The target was an antibiotic biosynthesis monooxygenase family protein from Streptomyces.

Target sequence: MITAVTEFTVAAPAQGAFEDHFTAGMHATLTDVPGLRDARLLRPRKGAHRYLAALDFEDDAAFTAYTSSEASRAAHADPTHSLSDDNRVTVFQSVMQV

Starting minibinder: SLEEMIKYLKEVAEEIEDKELKEALKEVIKDERAAKDLYEYAEETSEEKGLDIVDVIYDELKEFLKYLKAMGLPKKLYNN

Every structure and outcome here was computed, with no binding measurements behind it.

## Step 1

We begin with the binder edits E60V and M71W, which made predicted binding far weaker. On the binder's fourth helix, Glu60 had hydrogen-bonded to the target's His49 and Ala12 backbone, while Met71 lay against target Pro79, Thr80 and Leu83. Valine cannot make those bonds, and tryptophan is bulky. Either could have mattered, as the variant could not be placed reliably.

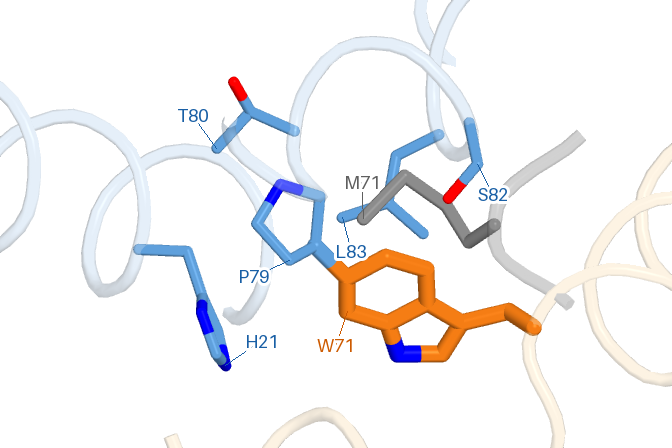
Binder edit M71W near target Pro79, Thr80 and Leu83, with the old side chain gray, the new one orange and target residues blue. Each close-up shows one of several predicted models, with close polar atoms joined by dashes; only those that persist from model to model count as bonds in the text.

## Step 2

Back on the starting design, our template, L38V and E60A ranked far lower. Binder Leu38, on the third helix, had rested against target Pro13. Valine has less reach, and alanine lacks Glu60's polar tip. With no trustworthy complex, these remained possible explanations.

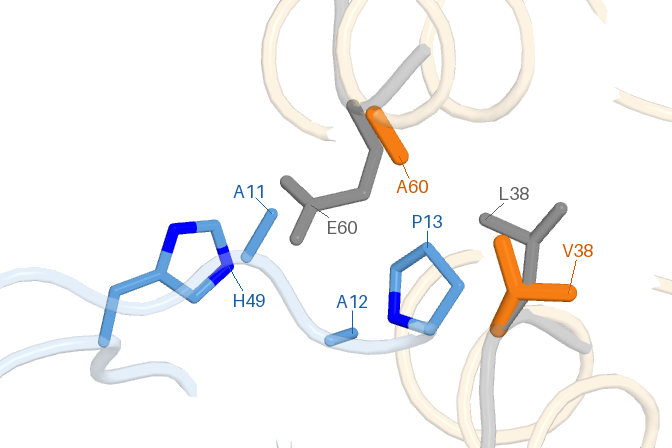
E60A and L38V beside target Ala11, Ala12, Pro13 and His49.

## Step 3

Y41K with F64S left predicted binding about level, and the template stayed. Like the tyrosine, binder Lys41 lay along target Ala12, Gly47 and His49, and it added a hydrogen bond to the Gly47 backbone. Binder Ser64 kept target Pro13 but lost Ala14. Gains and losses, here and elsewhere, may have cancelled.

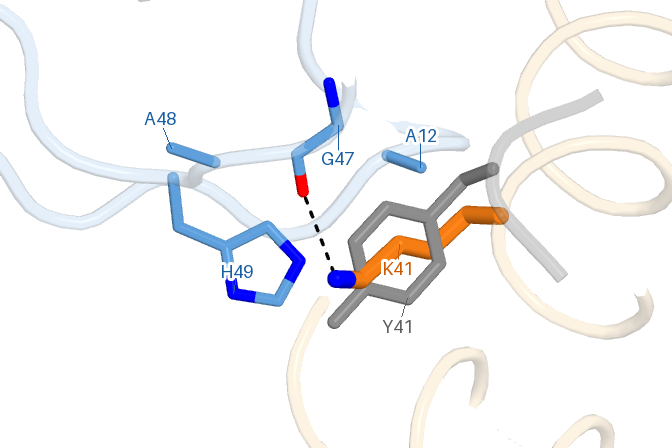
Y41K among target Ala12, Gly47, Ala48 and His49.

## Step 4

T45D and E60Y were predicted to impair binding severely. Binder Thr45 had only grazed target Gly47, whereas Glu60 had fitted closely against target Ala11 through Pro13. A large ring might suit that spot poorly, but the binding geometry was too uncertain to tell.

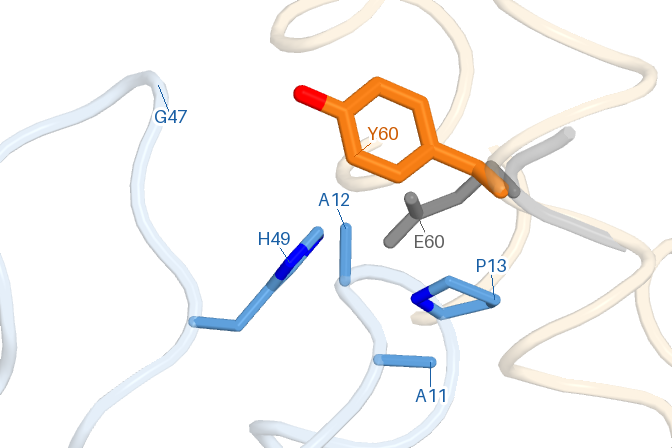
E60Y, overlaid on the earlier pose, near target Ala12, Pro13 and His49.

## Step 5

With E40G and E60S, the modelled interaction got weaker. Binder position 40 had no lasting target contact before or after, though glycine can loosen a helix. Binder Ser60 merely brushed the target and bonded to neither Ala12 nor His49. Serine is polar, but was probably too short.

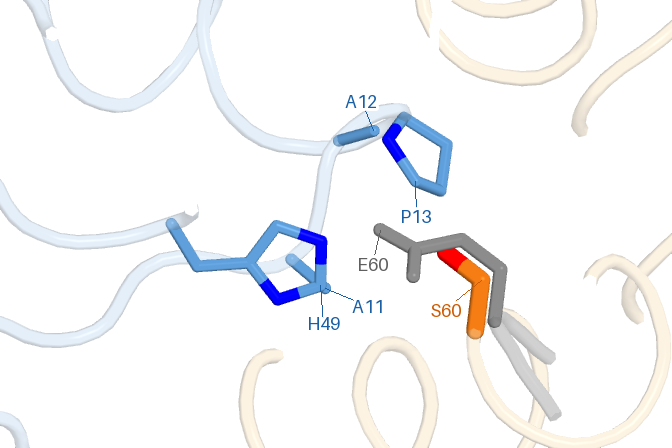
E60S facing target Ala11, Ala12, Pro13 and His49.

## Step 6

Y41R and Y67V were expected to hurt badly, and gave no dependable complex. Binder Tyr67 had covered target Val10, Ala14 and Leu83, a nonpolar stretch that valine could hardly span. Position 41 had accepted a positive charge in step 3, so I suspect the loss of Tyr67, although neither edit was tested alone.

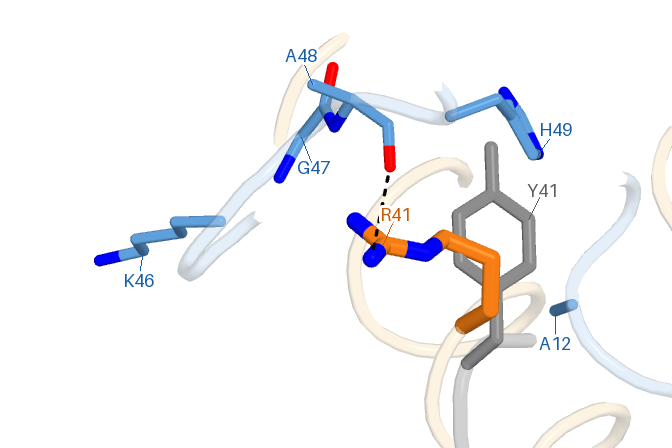
Y41R near target Ala12, Lys46, Gly47 and His49.

## Step 7

Predicted binding was much weaker with A34Y and M71V. Binder Ala34 had sat against target Pro13, where tyrosine might crowd the interface. Valine, meanwhile, lacks the flexible length that let binder Met71 reach target Pro79, Thr80 and Leu83. No credible pose emerged to separate these ideas.

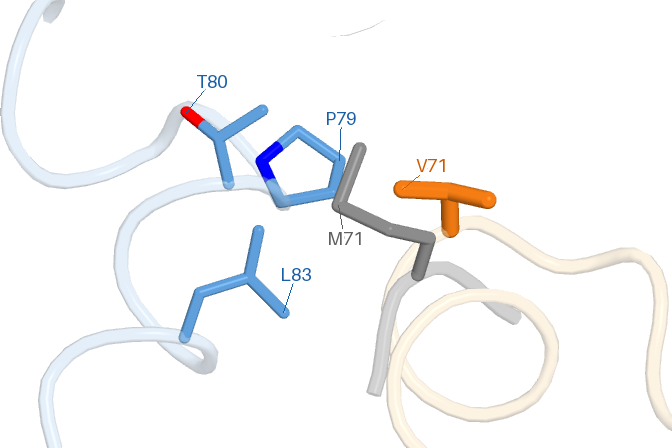
M71V opposite target Pro79, Thr80 and Leu83.

## Step 8

D37M and E60K ranked far below the template, with the binder's placement unresolved. Binder Asp37 had only skimmed target Ala12, Pro13 and Gly16. Lysine at 60 reversed the charge and could not accept a hydrogen bond from the Ala12 backbone, a plausible cost.

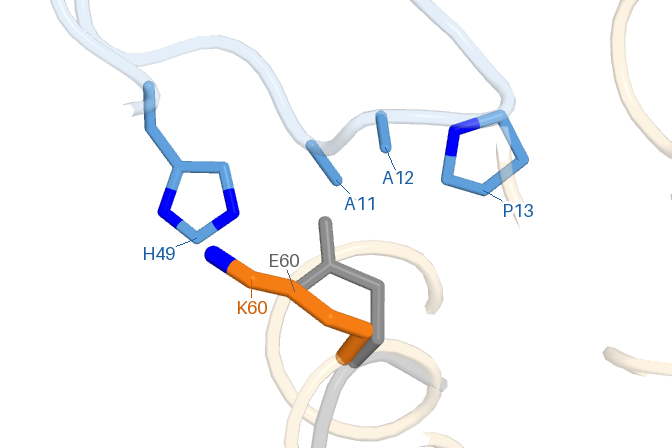
E60K, overlaid on the earlier pose, beside target Ala11, Ala12, Pro13 and His49.

## Step 9

Next came V28Y and E63Y, predicted to impair binding greatly. Binder Val28, on the second helix, had met target Pro13, and binder Glu63 had lightly touched target Ala11. Tyrosine may have overfilled the space around the proline, but no reliable complex showed this.

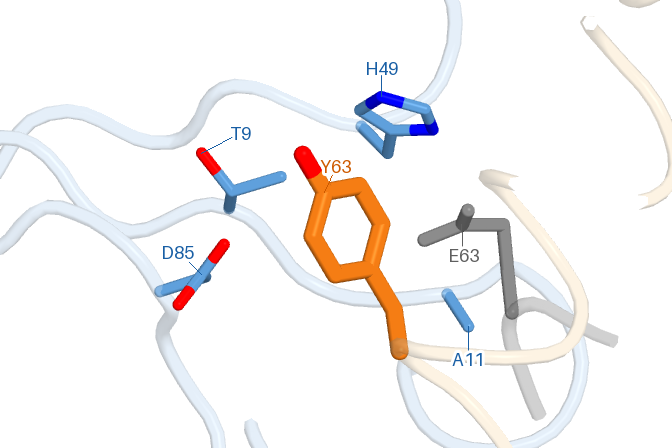
E63Y near target Thr9, Ala11, His49 and Asp85.

## Step 10

D37N and Y41F made the modelled interaction stronger, and both entered the template. Binder Asn37 still only skimmed the target, while Phe41 kept the tyrosine's contacts with target Ala12, Gly47 and His49. Elsewhere, binder Phe64 gained target Ala11 and binder Tyr67 gained target Phe18. Shedding a charge and a hydroxyl may have made this face easier to bury, though the credit belongs to the pair.

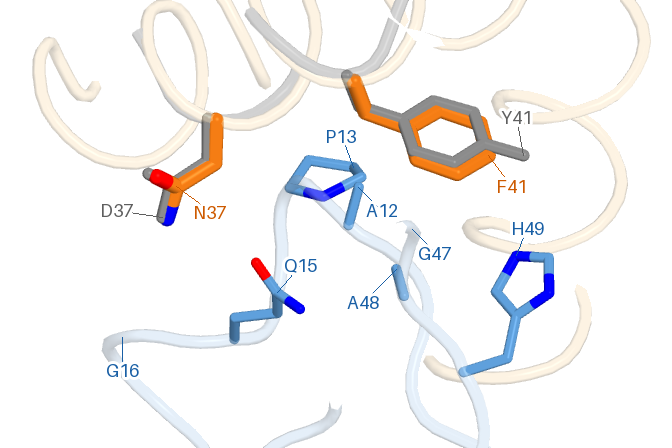
Y41F and D37N around target Ala12, Pro13, Gly16 and His49.

## Step 11

On the new template, K69R with A70I ranked lower. Neither residue at binder position 69 engaged the target steadily. Binder Ile70 reached target Leu83 as well as Ser82, but the backbone hydrogen bond to Ser82 disappeared, as did binder Phe64's contact with target Ala11. Here the added packing apparently fell short of the costs.

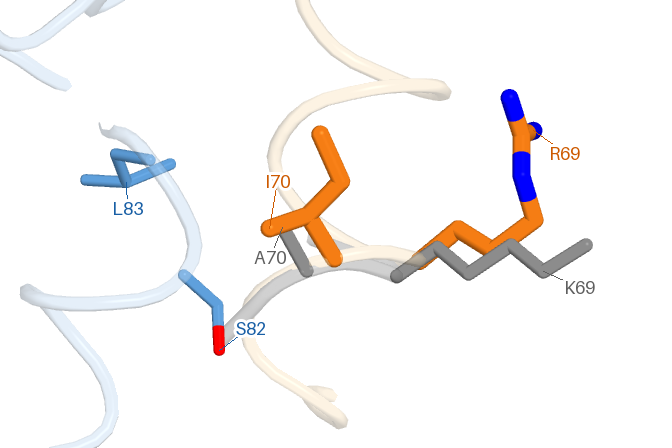
A70I and K69R with target Ser82 and Leu83.

## Step 12

N37Q and F64Y were expected to hurt. Binder Gln37 did gain a hydrogen bond to the target's Gly16 backbone. However, binder Tyr64 lost target Ala11, and binder Tyr67 lost target Phe18. A new hydrogen bond, you can see, did not guarantee a better prediction.

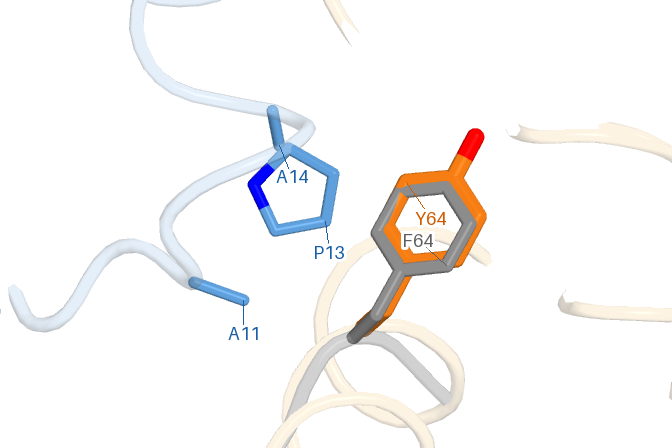
F64Y against target Ala11, Pro13 and Ala14.

## Step 13

E63V and M71Y weakened predicted binding sharply, and the binder shifted. Its Val63 just brushed target Ala11. Its Tyr71 met target Ser82 in place of Pro79, Thr80 and Leu83, while its Tyr67 came away from target Val10, Ala14 and Phe18. Together with steps 1 and 7, this suggested that methionine's slender, adaptable shape suited the site.

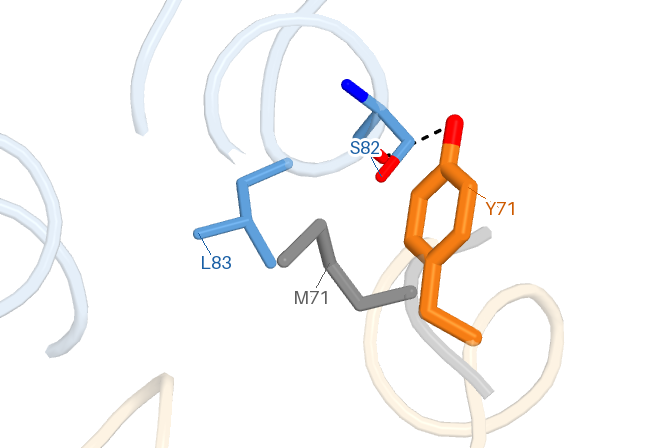
M71Y near target Ser82 and Leu83, with the old binder overlaid on the new pose.

## Step 14

The modelled interaction got weaker with E48V and F64L. Binder Val48 gave up the glutamate's salt bridge to target Lys46. Binder Leu64 held target Pro13 but lost Ala11 and Ala14, and binder Tyr67 again left target Phe18. Since serine at 64 had been tolerated in step 3, losing the ring need not be the whole explanation.

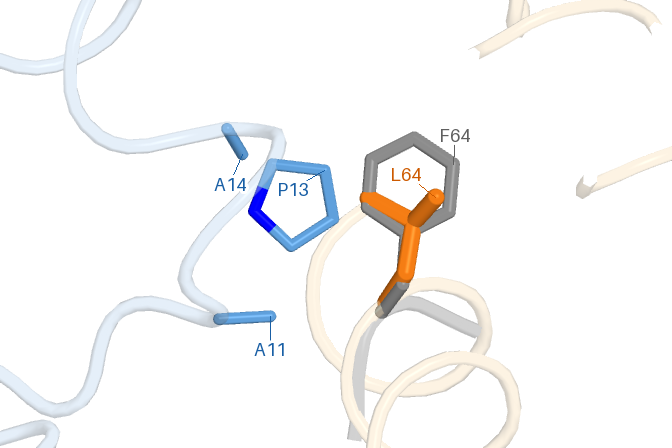
F64L beside target Ala11, Pro13 and Ala14.

## Step 15

E60Q and A70I were predicted to improve binding, and both joined the template. Binder Gln60 let go of target His49 but kept the hydrogen bond to the Ala12 backbone, suggesting that this bond mattered more than the charge. Binder Ile70 again met target Ser82 and Leu83. Binder Tyr67 gained a hydrogen bond to the target's Phe18 backbone, and binder Leu77 reached target Ala17. Remember that A70I ranked lower alongside K69R, so its own contribution stayed unclear.

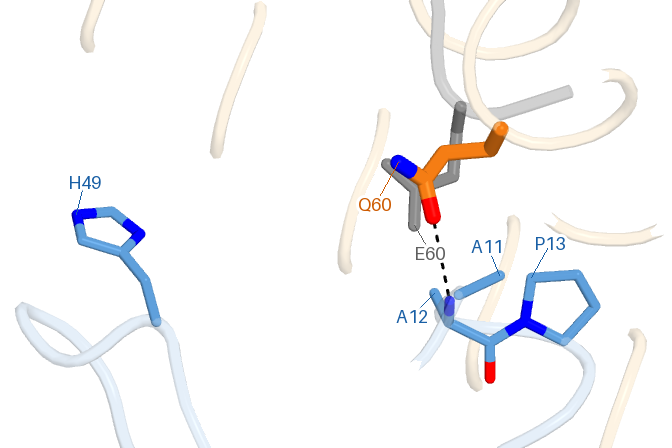
E60Q next to target Ala11, Ala12, Pro13 and His49.

## Step 16

Against that template, N37F and I70F ranked far lower. Binder Phe37 found target Gln15 and Arg43, and binder Phe70 retained target Ser82 and Leu83. Yet binder Tyr67 lost both its packing and its hydrogen bond with target Phe18. The added rings may have disturbed the fit between them.

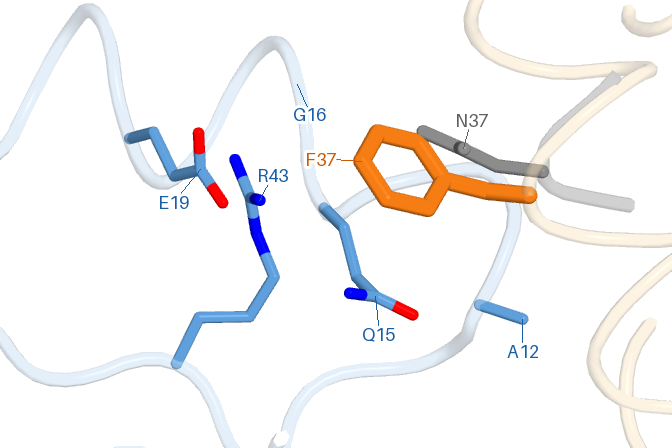
N37F near target Gln15, Gly16 and Arg43.

## Step 17

E63M and L68A left predicted binding weaker. Binder Met63 added target His49 to the existing Ala11 contact, and position 68 had no steady target contact either way. But the binder's Leu77 and Tyr78 left target Ala17, and Tyr78 lost its hydrogen bond to target Asp20. Perhaps Leu68 had supported that loop from within the binder.

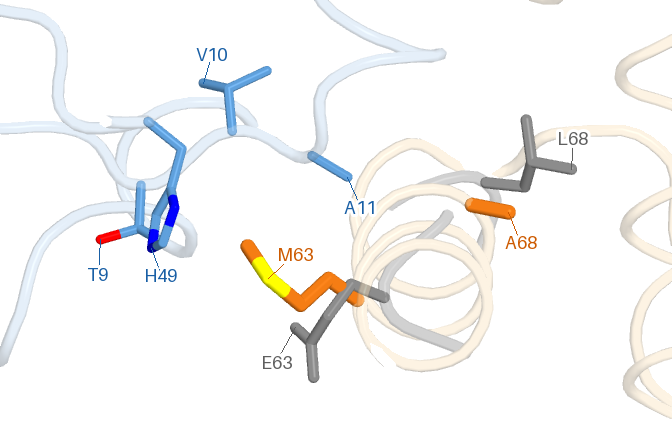
E63M and L68A with target Thr9, Val10, Ala11 and His49.

## What the predictions favor

The best design came from step 15 and carried D37N, Y41F, E60Q and A70I. It ranked far above the start, with a confidently modelled interface.

Final minibinder: SLEEMIKYLKEVAEEIEDKELKEALKEVIKDERAAKNLYEFAEETSEEKGLDIVDVIYDQLKEFLKYLKIMGLPKKLYNN

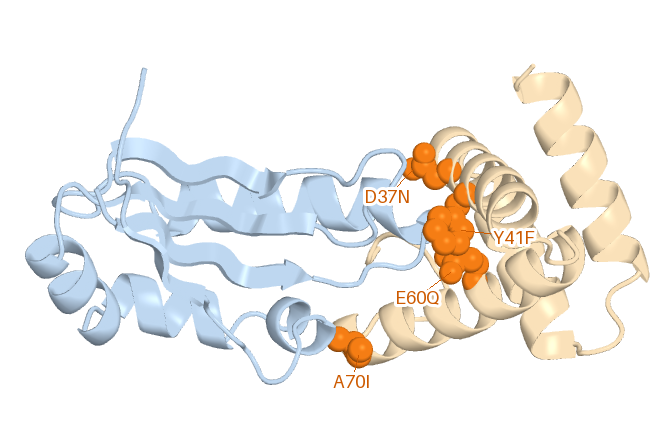
The final complex, with the target pale blue, the binder pale orange and side chains changed from the start as orange spheres.

The predictions favor a close nonpolar fit around target Pro13, supplied by binder Val28, Ala34, Leu38 and Phe64, with Phe41 against target Ala12. At binder position 60, they favor a side chain that can reach the Ala12 backbone and accept a hydrogen bond, as glutamine or glutamate could.

They also favor keeping binder Tyr67 against target Ala14, Phe18 and Leu83, and flexible Met71 against target His21, Pro79 and Thr80. Binder Ile70 covered target Ser82 and Leu83, and the loop residues Leu77 and Tyr78 covered target Ala17. Target Asp20 had polar partners in binder Arg33 and Tyr78, while small, neutral Asn37 suited the rim.

They disfavor short, nonpolar, aromatic or positive residues at binder position 60, the tested replacements for Met71, and paired rings at 28 and 63 or at 37 and 70. Because every step combined edits, these preferences are inferences, and new contacts were often outweighed when existing ones slipped away.